Interviewer: The target is a blue (type 1) copper domain-containing protein from Methylosinus, and the binder is a nanobody.
Target sequence: MRRRVFFWASLLAMSLSLGPGLAAEVRIENFAFAPVHITVRAGDTVVFVNHDQAPHSIIGAMGKEEIFHSPEHVDEDESFDVTLTRPGEVAFRCGLHSHMSGTITVVP
Starting nanobody, the first template: EVQLVESGGGLVQAGGSLRLFCAASGFTVLIPVIAWLRQAPGKRREWVALIESDDKTFYADSVKDRFTISRDNAKNTVSLQMNSLKPEDTAIYFCARVTQYGIDLWGQGTQVTVSS

The predicted pose of the binder on its target:
């Protein structure tokens, strides 16, 4: 059974926007993000799901501004959700494993 | 031809030690991320150890402090030293090359059997 780790990074936008956002999934498996590049619309939620036995973290930034930071250990079968409200490019990475990174393009 | 070949498997008594080797051909082990995984009969394949291109290492909790992964650039190999072996460590052990897109190359595996 998957255990979902809830994070409140986007609570303000989620509760106030009120339009239904869509969910997109990024899997973490074999020490890689899949996919490494996604495009979503502002208001969409990205769900990172850890299918590895190793723990991972997910840290996202727009330029130098960190916009989300998961718990340090997102364990096997846990997930980390983030609702993205600002258009732009988000670079994300694992804080534990330096080869693991990707991008989210957020369109209006 | 690009390949990984495991060796060093065998039968060992519980509490013993074994060293596995992963030999690369067609590419150098200097840069890529290399992992060891294992699969016991009737179980899913599980991660054991990983060495990053900068030699930072990571281990599954079940093997931490008993297993050591290392890289030998001169021999173009990655090795797994396994100490204090338990019957639960019995499995086929695979080495794998890990890219930003996941594992793109597997070895054929080497059997490790730990008797009680």
């Amino acid at each position: 059974m998957r255990r979902r780790v809830f994070f409140w990074a986007s609570l303000l936008a989620m509760s106030l926007s009120l339009g239904p956002g869509l969910a997109a999934e990024v899997r973490i498996e074999n020490f890689a993000f899949a996919p490494v590049h996604i495009t979503v619309r502002a208001g969409d939620t990205v769900v990172f799901v850890n299918h590895d036995q190793a723990p991972h973290s997910i840290i996202g930034a727009m330029g130098k501004e960190e916009i989300f930071h998961s718990p340090e250990h997102v364990d096997e079968d846990e997930s980390f959700d983030v609702t993205l409200t600002r258009p732009g490019e988000v670079a994300f990475r694992c804080g534990l494993h330096s080869h693991m990174s990707g991008t989210i393009t957020v369109v209006p | 031809e690009v390949q990984l070949v495991e060796s060093g498997g065998g039968l060992v008594q519980a509490g013993g030690s074994l060293r596995l080797f992963c030999a690369a051909s067609g590419f150098t082990v200097l840069i890529p991320v290399i992992a060891w995984l294992r699969q016991a009969p009737g179980k899913r394949r599980e991660w054991v150890a990983l060495i990053e291109s900068d030699d930072k290492t990571f281990y599954a909790d079940s093997v931490k402090d008993r297993f050591t992964i290392s890289r030998d650039n001169a021999k173009n190999t990655v090795s797994l030293q396994m100490n204090s072996l338990k019957p639960e460590d019995t499995a086929i052990y695979f080495c794998a090359r890990v890219t930003q897109y996941g594992i793109d190359l597997w070895g054929q595996g080497t059997q490790v059997t730990v008797s009680s």
The structures and the effects alike are computed, each effect by comparing how a structure prediction model rates the interface before and after; nothing here is measured. Could you give me your verdict on V33D, in CDR1, made together with D54N, in CDR2: a help, a hindrance, or neither for binding the target?

Designer: A hindrance, by the prediction, so the template stays as it is. In the template, the binder's Val33 rests against the target's His99, while the binder's Asp54 only grazes the target's Ser98. The mutant's model is too uncertain to show what replaces those contacts. A likely reason is that Asp33 puts a charge where a small greasy side chain had been, though the two changes can't be separated.

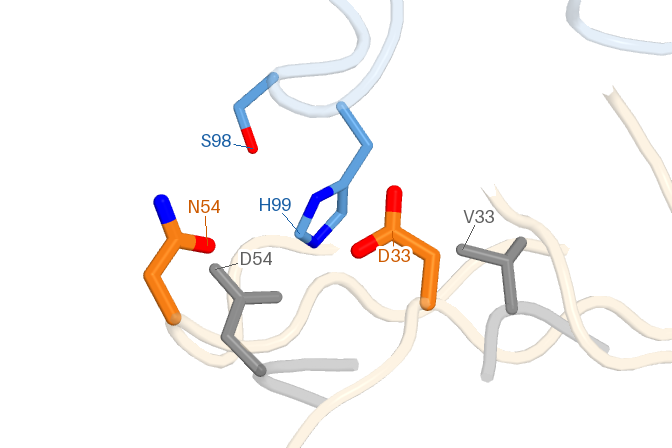
V33D and D54N, with the old side chains in gray, the new ones in orange and the target's Ser98 and His99 in blue. Throughout, dashed lines are the polar contacts of just the one model drawn; some don't hold up in repeat predictions, and the text doesn't count them.

Interviewer: Is F58M, in CDR2, a gain-of-affinity substitution?

Designer: No, it is predicted to reduce affinity, and the template is kept. The binder's Phe58 lies against the target's Leu96 and His97. Methionine is also greasy, but it has no aromatic ring, which may suit His97 less well. The new side chain has no reliable placement, so that remains an inference. This change was made alone, so the loss belongs to it.

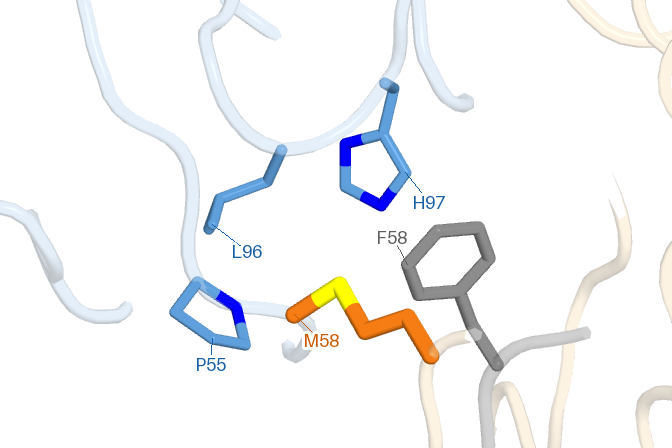
F58M beside the target's Pro55, Leu96 and His97.

Interviewer: I'm curious whether T99I plus G102R, both in CDR3, leaves the target bound more firmly than the template does.

Designer: No, less firmly, according to the model, and the template carries on. The old residues make only light contact: the binder's Thr99 with the target's Phe31, Ala32 and His99, and the binder's Gly102 with the target's Asn30 and Ala32. Both replacements are bulkier, and Arg102 adds a charge, so crowding is a plausible cause. The mutant's own contacts can't be read with confidence.

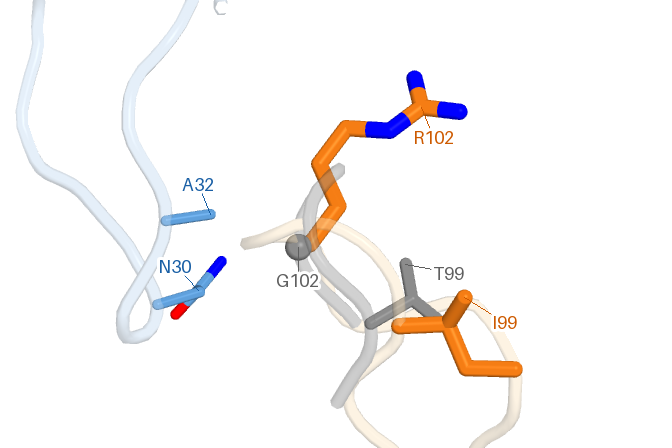
T99I and G102R laid onto the template's pose, near the target's Asn30 and Ala32.

Interviewer: What is your verdict on V33I with L50M, one in CDR1 and one in CDR2: help, hindrance, or neither?

Designer: A predicted hindrance, so neither change is kept. The binder's Val33 sits against the target's His99, and the binder's Leu50 against the target's Phe31. Both replacements stay greasy, so lost polarity or charge is not the issue. Perhaps the shape of the fit matters, but the model settles on no clear arrangement for the mutant, and the contacts don't explain the result.

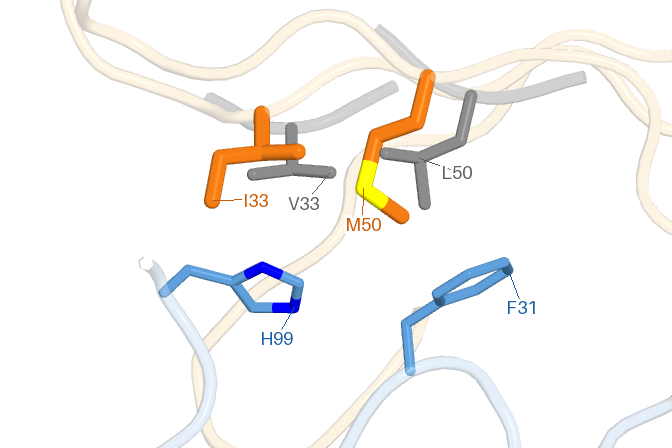
V33I and L50M, with the target's Phe31 and His99.

Interviewer: Does F58H in CDR2, combined with I103V in CDR3, count as a gain in affinity?

Designer: No, the prediction is reduced affinity, and the template is unchanged. The binder's Phe58 covers the target's Leu96 and His97, and the binder's Ile103 touches the target's Asn30. Histidine keeps a ring but is more polar, while valine is slightly smaller than isoleucine. Either could weaken the fit. The new contacts are unresolved, so the blame can't be assigned.

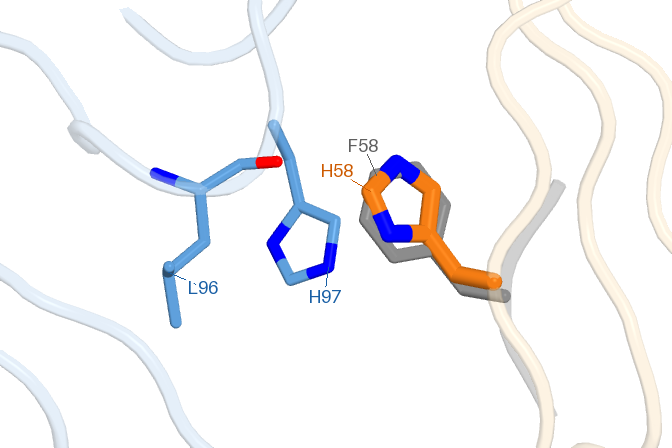
F58H beside the target's Leu96 and His97.

Interviewer: And Q100L, in CDR3: would you expect it to hold the target more firmly than the template does?

Designer: Yes, more firmly, in the model's estimate, and this mutant becomes the template. The binder's Gln100 makes only glancing contact with the target's Ala32, Phe33, Val36 and His99. Leu100 instead settles against the target's Val36 and Ser101. The likely gain is a greasy side chain meeting a greasy valine, and as a single change it earns the credit itself.

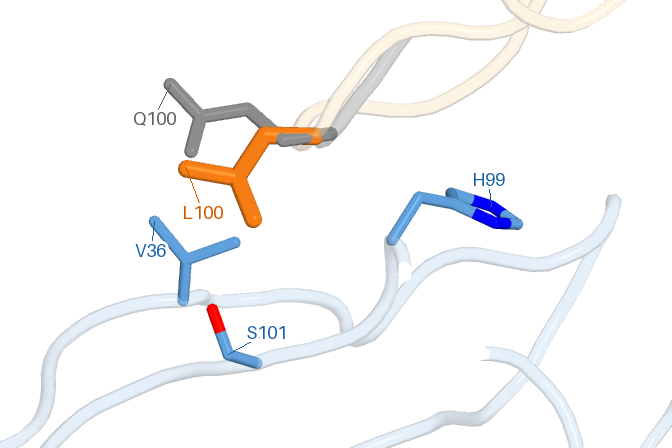
Q100L with the target's Val36, His99 and Ser101.

Interviewer: On that new template, what about V33F in CDR1 with T99L in CDR3: a help, a hindrance, or neither?

Designer: A hindrance, and a large one by prediction, so the template stands. The binder's Val33 rests on the target's His99, and the binder's Thr99 brushes the target's Phe31, Ala32 and His99. Both new side chains are larger, so there may not be room for them. The mutant's placement is unclear, and the pair can't be split.

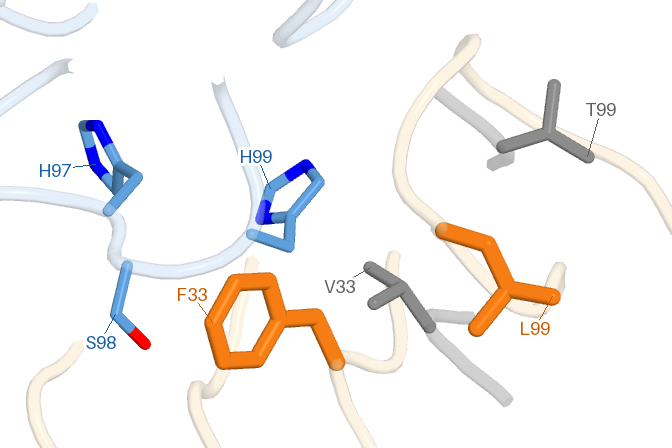
V33F and T99L, with the target's His97, Ser98 and His99.

Interviewer: Is T57A plus F58H, neighbours in CDR2, a gain-of-affinity pair?

Designer: Yes, affinity is predicted to improve, and both changes are carried forward. The binder's residue 57 has no steady contact with the target before or after. At 58, phenylalanine and histidine both lie against the target's His97, so an aromatic ring is kept there. The contacts hardly change, and they don't show where the gain comes from. F58H did poorly earlier, but with a different partner and in a different template.

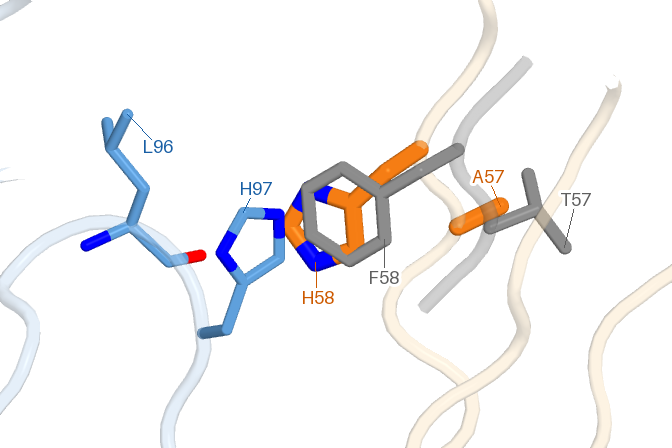
T57A and F58H, with the target's Leu96 and His97.

Interviewer: I'd appreciate your insight on V98A with L100R, both in CDR3. Is the target bound more firmly than by the template?

Designer: No, far less firmly, the model predicts, and the template is retained. The binder's Val98 goes from resting on the target's His99 to grazing it as alanine. Leu100 gives up its firm contact with the target's Val36 and Ser101, and Arg100 makes only scattered light touches. The binder's Glu52 also loses its contact with the target's His97. A charged side chain in place of a greasy one probably hurts, but the smaller residue at 98 may share the blame.

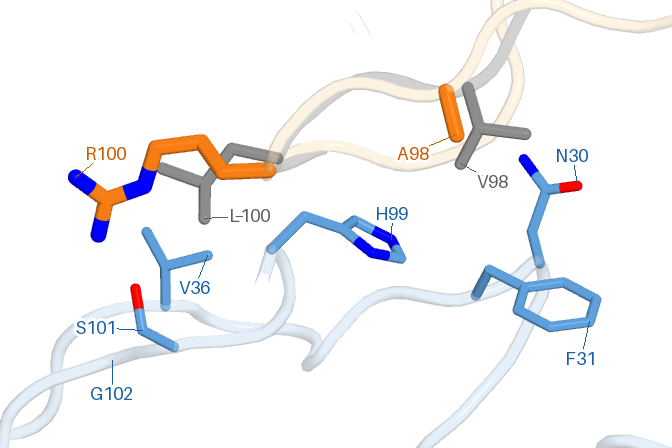
V98A and L100R, near the target's Asn30, Phe31, Val36, His99, Ser101 and Gly102.

Interviewer: What is the verdict on L100N by itself: help, hindrance, or neither?

Designer: A hindrance, again predicted to be large, so Leu100 stays. The binder's Asn100 gains a hydrogen bond to the backbone of the target's Ser101, but the leucine's contact with the target's Val36 is gone. The inference is that one hydrogen bond doesn't repay the lost greasy contact. Here nothing else changes, so the loss is down to position 100.

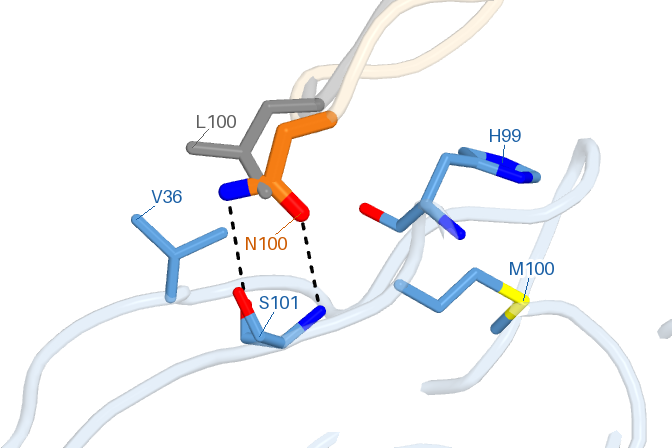
L100N with the target's Val36, His99, Met100 and Ser101.

Interviewer: Is E52L, in CDR2, with Y101F, in CDR3, a gain-of-affinity mutant?

Designer: No, affinity is predicted to fall sharply, and the template remains. The binder's Glu52 lies against the target's His97 and hydrogen-bonds with the target's Ser98 and His99. The binder's Tyr101 rests on the target's Val36. Leucine cannot make those hydrogen bonds, which is a probable cause. Phenylalanine also drops tyrosine's hydroxyl, and with the new pose unreliable, its share is unknown.

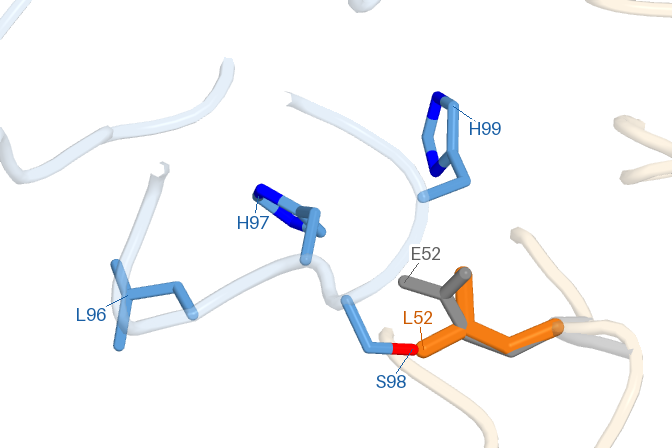
E52L laid onto the template's pose, with the target's Leu96, His97, Ser98 and His99.

Interviewer: Does L50F in CDR2, together with L100G in CDR3, grip the target more firmly than the template?

Designer: No, much less firmly, by the prediction, and neither change is adopted. The binder's Leu50 sits on the target's Phe31, and the binder's Leu100 on the target's Val36 and Ser101. Glycine has no side chain to cover that valine, which probably costs a good deal. Phe50 is bulkier than leucine and may add to the harm, but the mutant's contacts can't be trusted enough to tell.

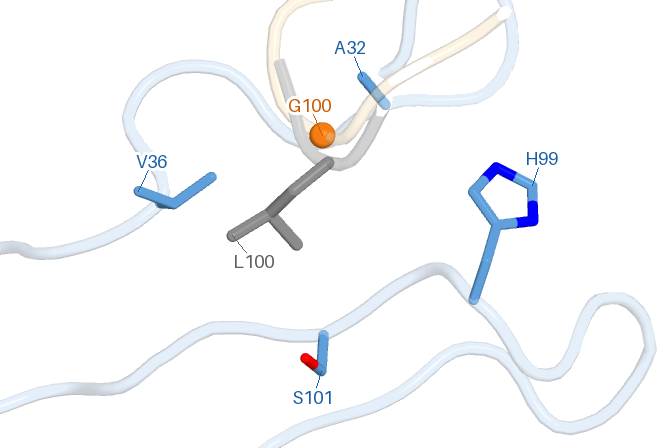
L100G laid onto the template's pose, with the target's Ala32, Val36, His99 and Ser101.

Interviewer: Y101W and G102Q, side by side in CDR3: a help, a hindrance, or neither?

Designer: A hindrance, predicted to be severe, so the template holds. The binder's Tyr101 rests against the target's Val36, and the binder's Gly102 lightly meets the target's Asn30 and Ala32. Both replacements are larger, so crowding is a fair guess. The model offers no dependable pose to confirm it or to separate the two.

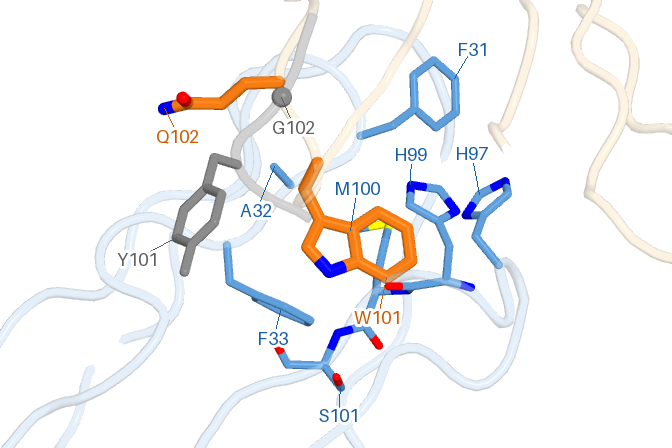
Y101W and G102Q laid onto the template's pose, with the target's Phe31, Ala32, Phe33, His97, His99, Met100 and Ser101.

Interviewer: Is S53D with H58F, both in CDR2, a gain in affinity?

Designer: No, affinity is predicted to be about the same, and the template is left alone. The binder's residue 53 has no steady contact with the target in either form. Phe58 still lies against the target's His97 and also reaches the target's Leu96. Both versions of 58 place an aromatic ring by His97, which may be why so little changes, although two effects could also cancel.

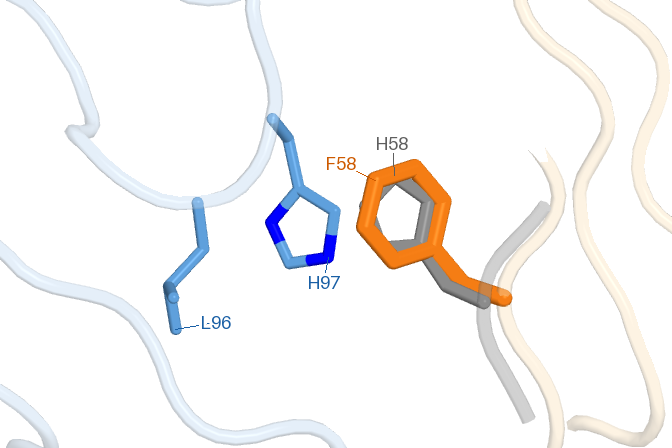
H58F beside the target's Leu96 and His97.

Interviewer: I'm curious about L50I in CDR2 with Y101M in CDR3. Is the target held more firmly than by the template?

Designer: No, less firmly, the model suggests, so both changes are dropped. Ile50 still rests on the target's Phe31, and Met101 on the target's Val36. The binder's Glu52, itself unchanged, gains contact with the target's His99 but loses its hydrogen bond to the backbone of the target's Ser98. That lost bond may account for the drop, though it can't be traced to one change.

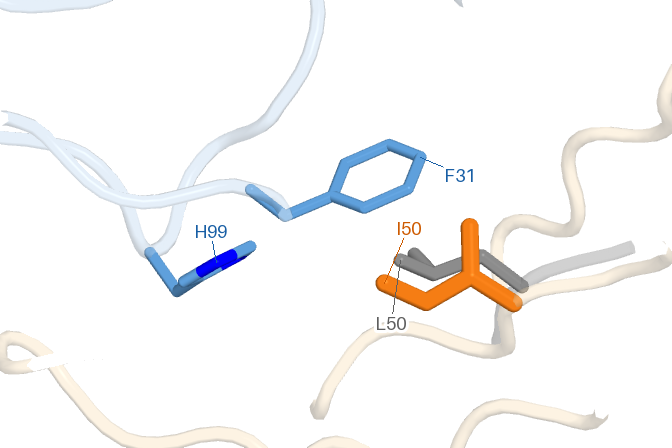
L50I with the target's Phe31 and His99.

Interviewer: What would you say of L50V with D54Y, both in CDR2: help, hindrance, or neither?

Designer: A hindrance, and a large one as computed, so the template is kept. The binder's Leu50 covers the target's Phe31, and the binder's Asp54 has no steady contact in this template. Valine is shorter than leucine and may cover Phe31 less well. Tyr54 is much bulkier than aspartate, so it could matter too, and the pose is too doubtful to decide.

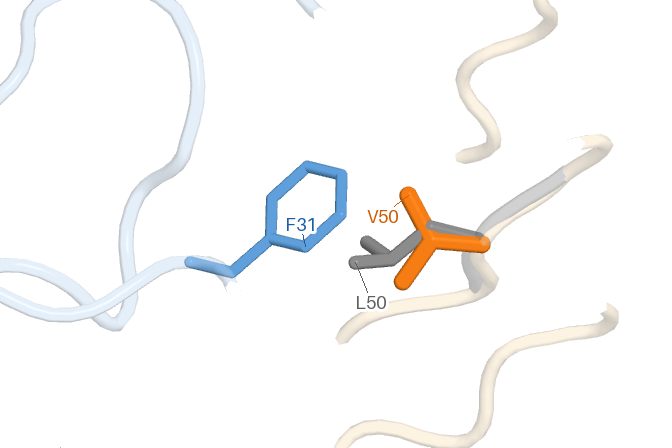
L50V laid onto the template's pose, with the target's Phe31.

Interviewer: Is L30R, in CDR1, a gain-of-affinity substitution?

Designer: No, it is predicted to reduce affinity, and Leu30 stays. Neither the binder's Leu30 nor its replacement, Arg30, has a steady contact with the target. The change was made alone, so the loss is its own, but the contacts don't explain it.

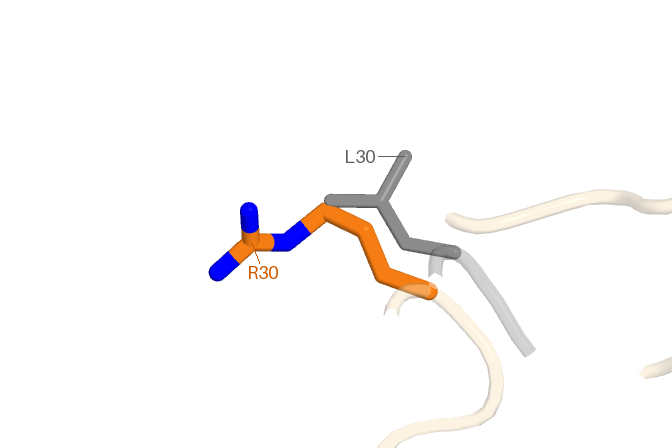
L30R, with no target residue close enough to be drawn.

Interviewer: And I31N in CDR1 with H58D in CDR2: does this pair bind the target more firmly than the template?

Designer: Yes, far more firmly, by the prediction, and both changes enter the template. The binder's residue 31 has no steady contact with the target before or after. At 58, contact with the target's His97 becomes a hydrogen bond from Asp58, and the binder's Glu52 also gains contact with the target's His99. An acidic side chain may suit a histidine neighbour, but I31N was never tested apart, so the credit stays shared.

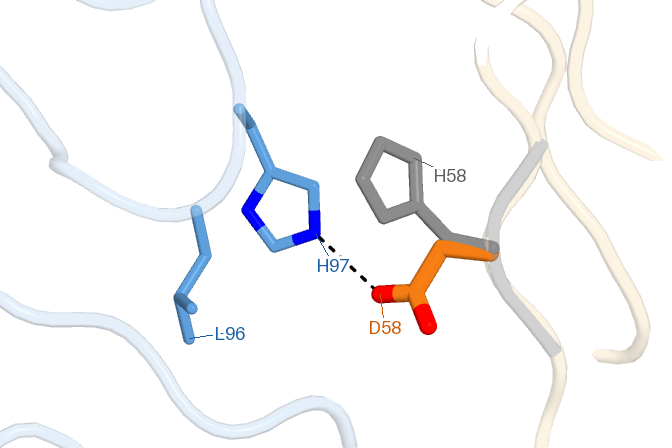
H58D beside the target's Leu96 and His97.

Interviewer: Which design stands best overall, and how does it differ from the start?

Designer: This last mutant does, predicted to bind far better than the starting nanobody. It carries I31N, T57A, Q100L and, at position 58, phenylalanine replaced by histidine and then by aspartate.
Final nanobody: EVQLVESGGGLVQAGGSLRLFCAASGFTVLNPVIAWLRQAPGKRREWVALIESDDKADYADSVKDRFTISRDNAKNTVSLQMNSLKPEDTAIYFCARVTLYGIDLWGQGTQVTVSS

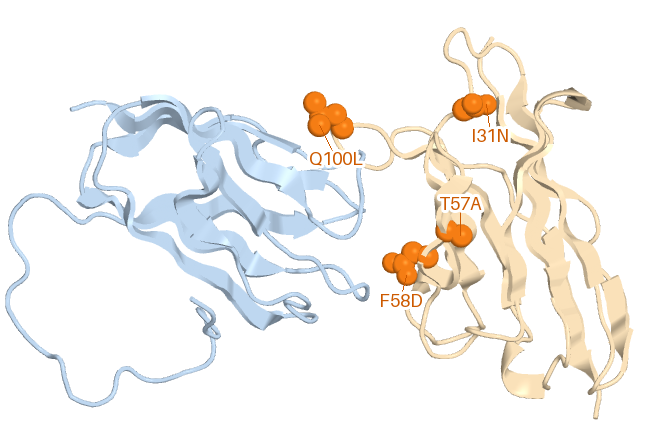
The whole final complex, with the target in pale blue, the nanobody in pale orange and the side chains that differ from the start as orange spheres.

Interviewer: So what does this target want from a binder?

Designer: The predictions favor a greasy patch flanked by polar contacts. The clearest lesson is at binder position 100, which faces the target's Val36 and Ser101. Leucine beats glutamine and asparagine in single changes, and the mutants with arginine or glycine there also fall, so avoid polar, charged or missing side chains.

Position 50 needs a greasy side chain against the target's Phe31, and leucine is the safest choice. Methionine, phenylalanine, isoleucine and valine all came in losing mutants, though always with a partner. Likewise, keep Val33 beside the target's His99 and Tyr101 beside the target's Val36, since no mutant that altered either one improved.

At position 52, keep glutamate, which in the final model hydrogen-bonds with the target's Ser98 and His99. At 58, by the target's His97, aspartate appears in the best mutant, histidine and phenylalanine look similar, and methionine is worse than phenylalanine. Bulk at 99 or 102 is a risk, with the same caution about paired changes.

Two framework residues were never varied but look worth keeping: Arg44, which forms a salt bridge with the target's Glu76, and Trp47, which covers the target's Phe31 and Ala54. Finally, don't treat positions without contacts as free. L30R alone is predicted to weaken binding, for reasons the contacts don't show.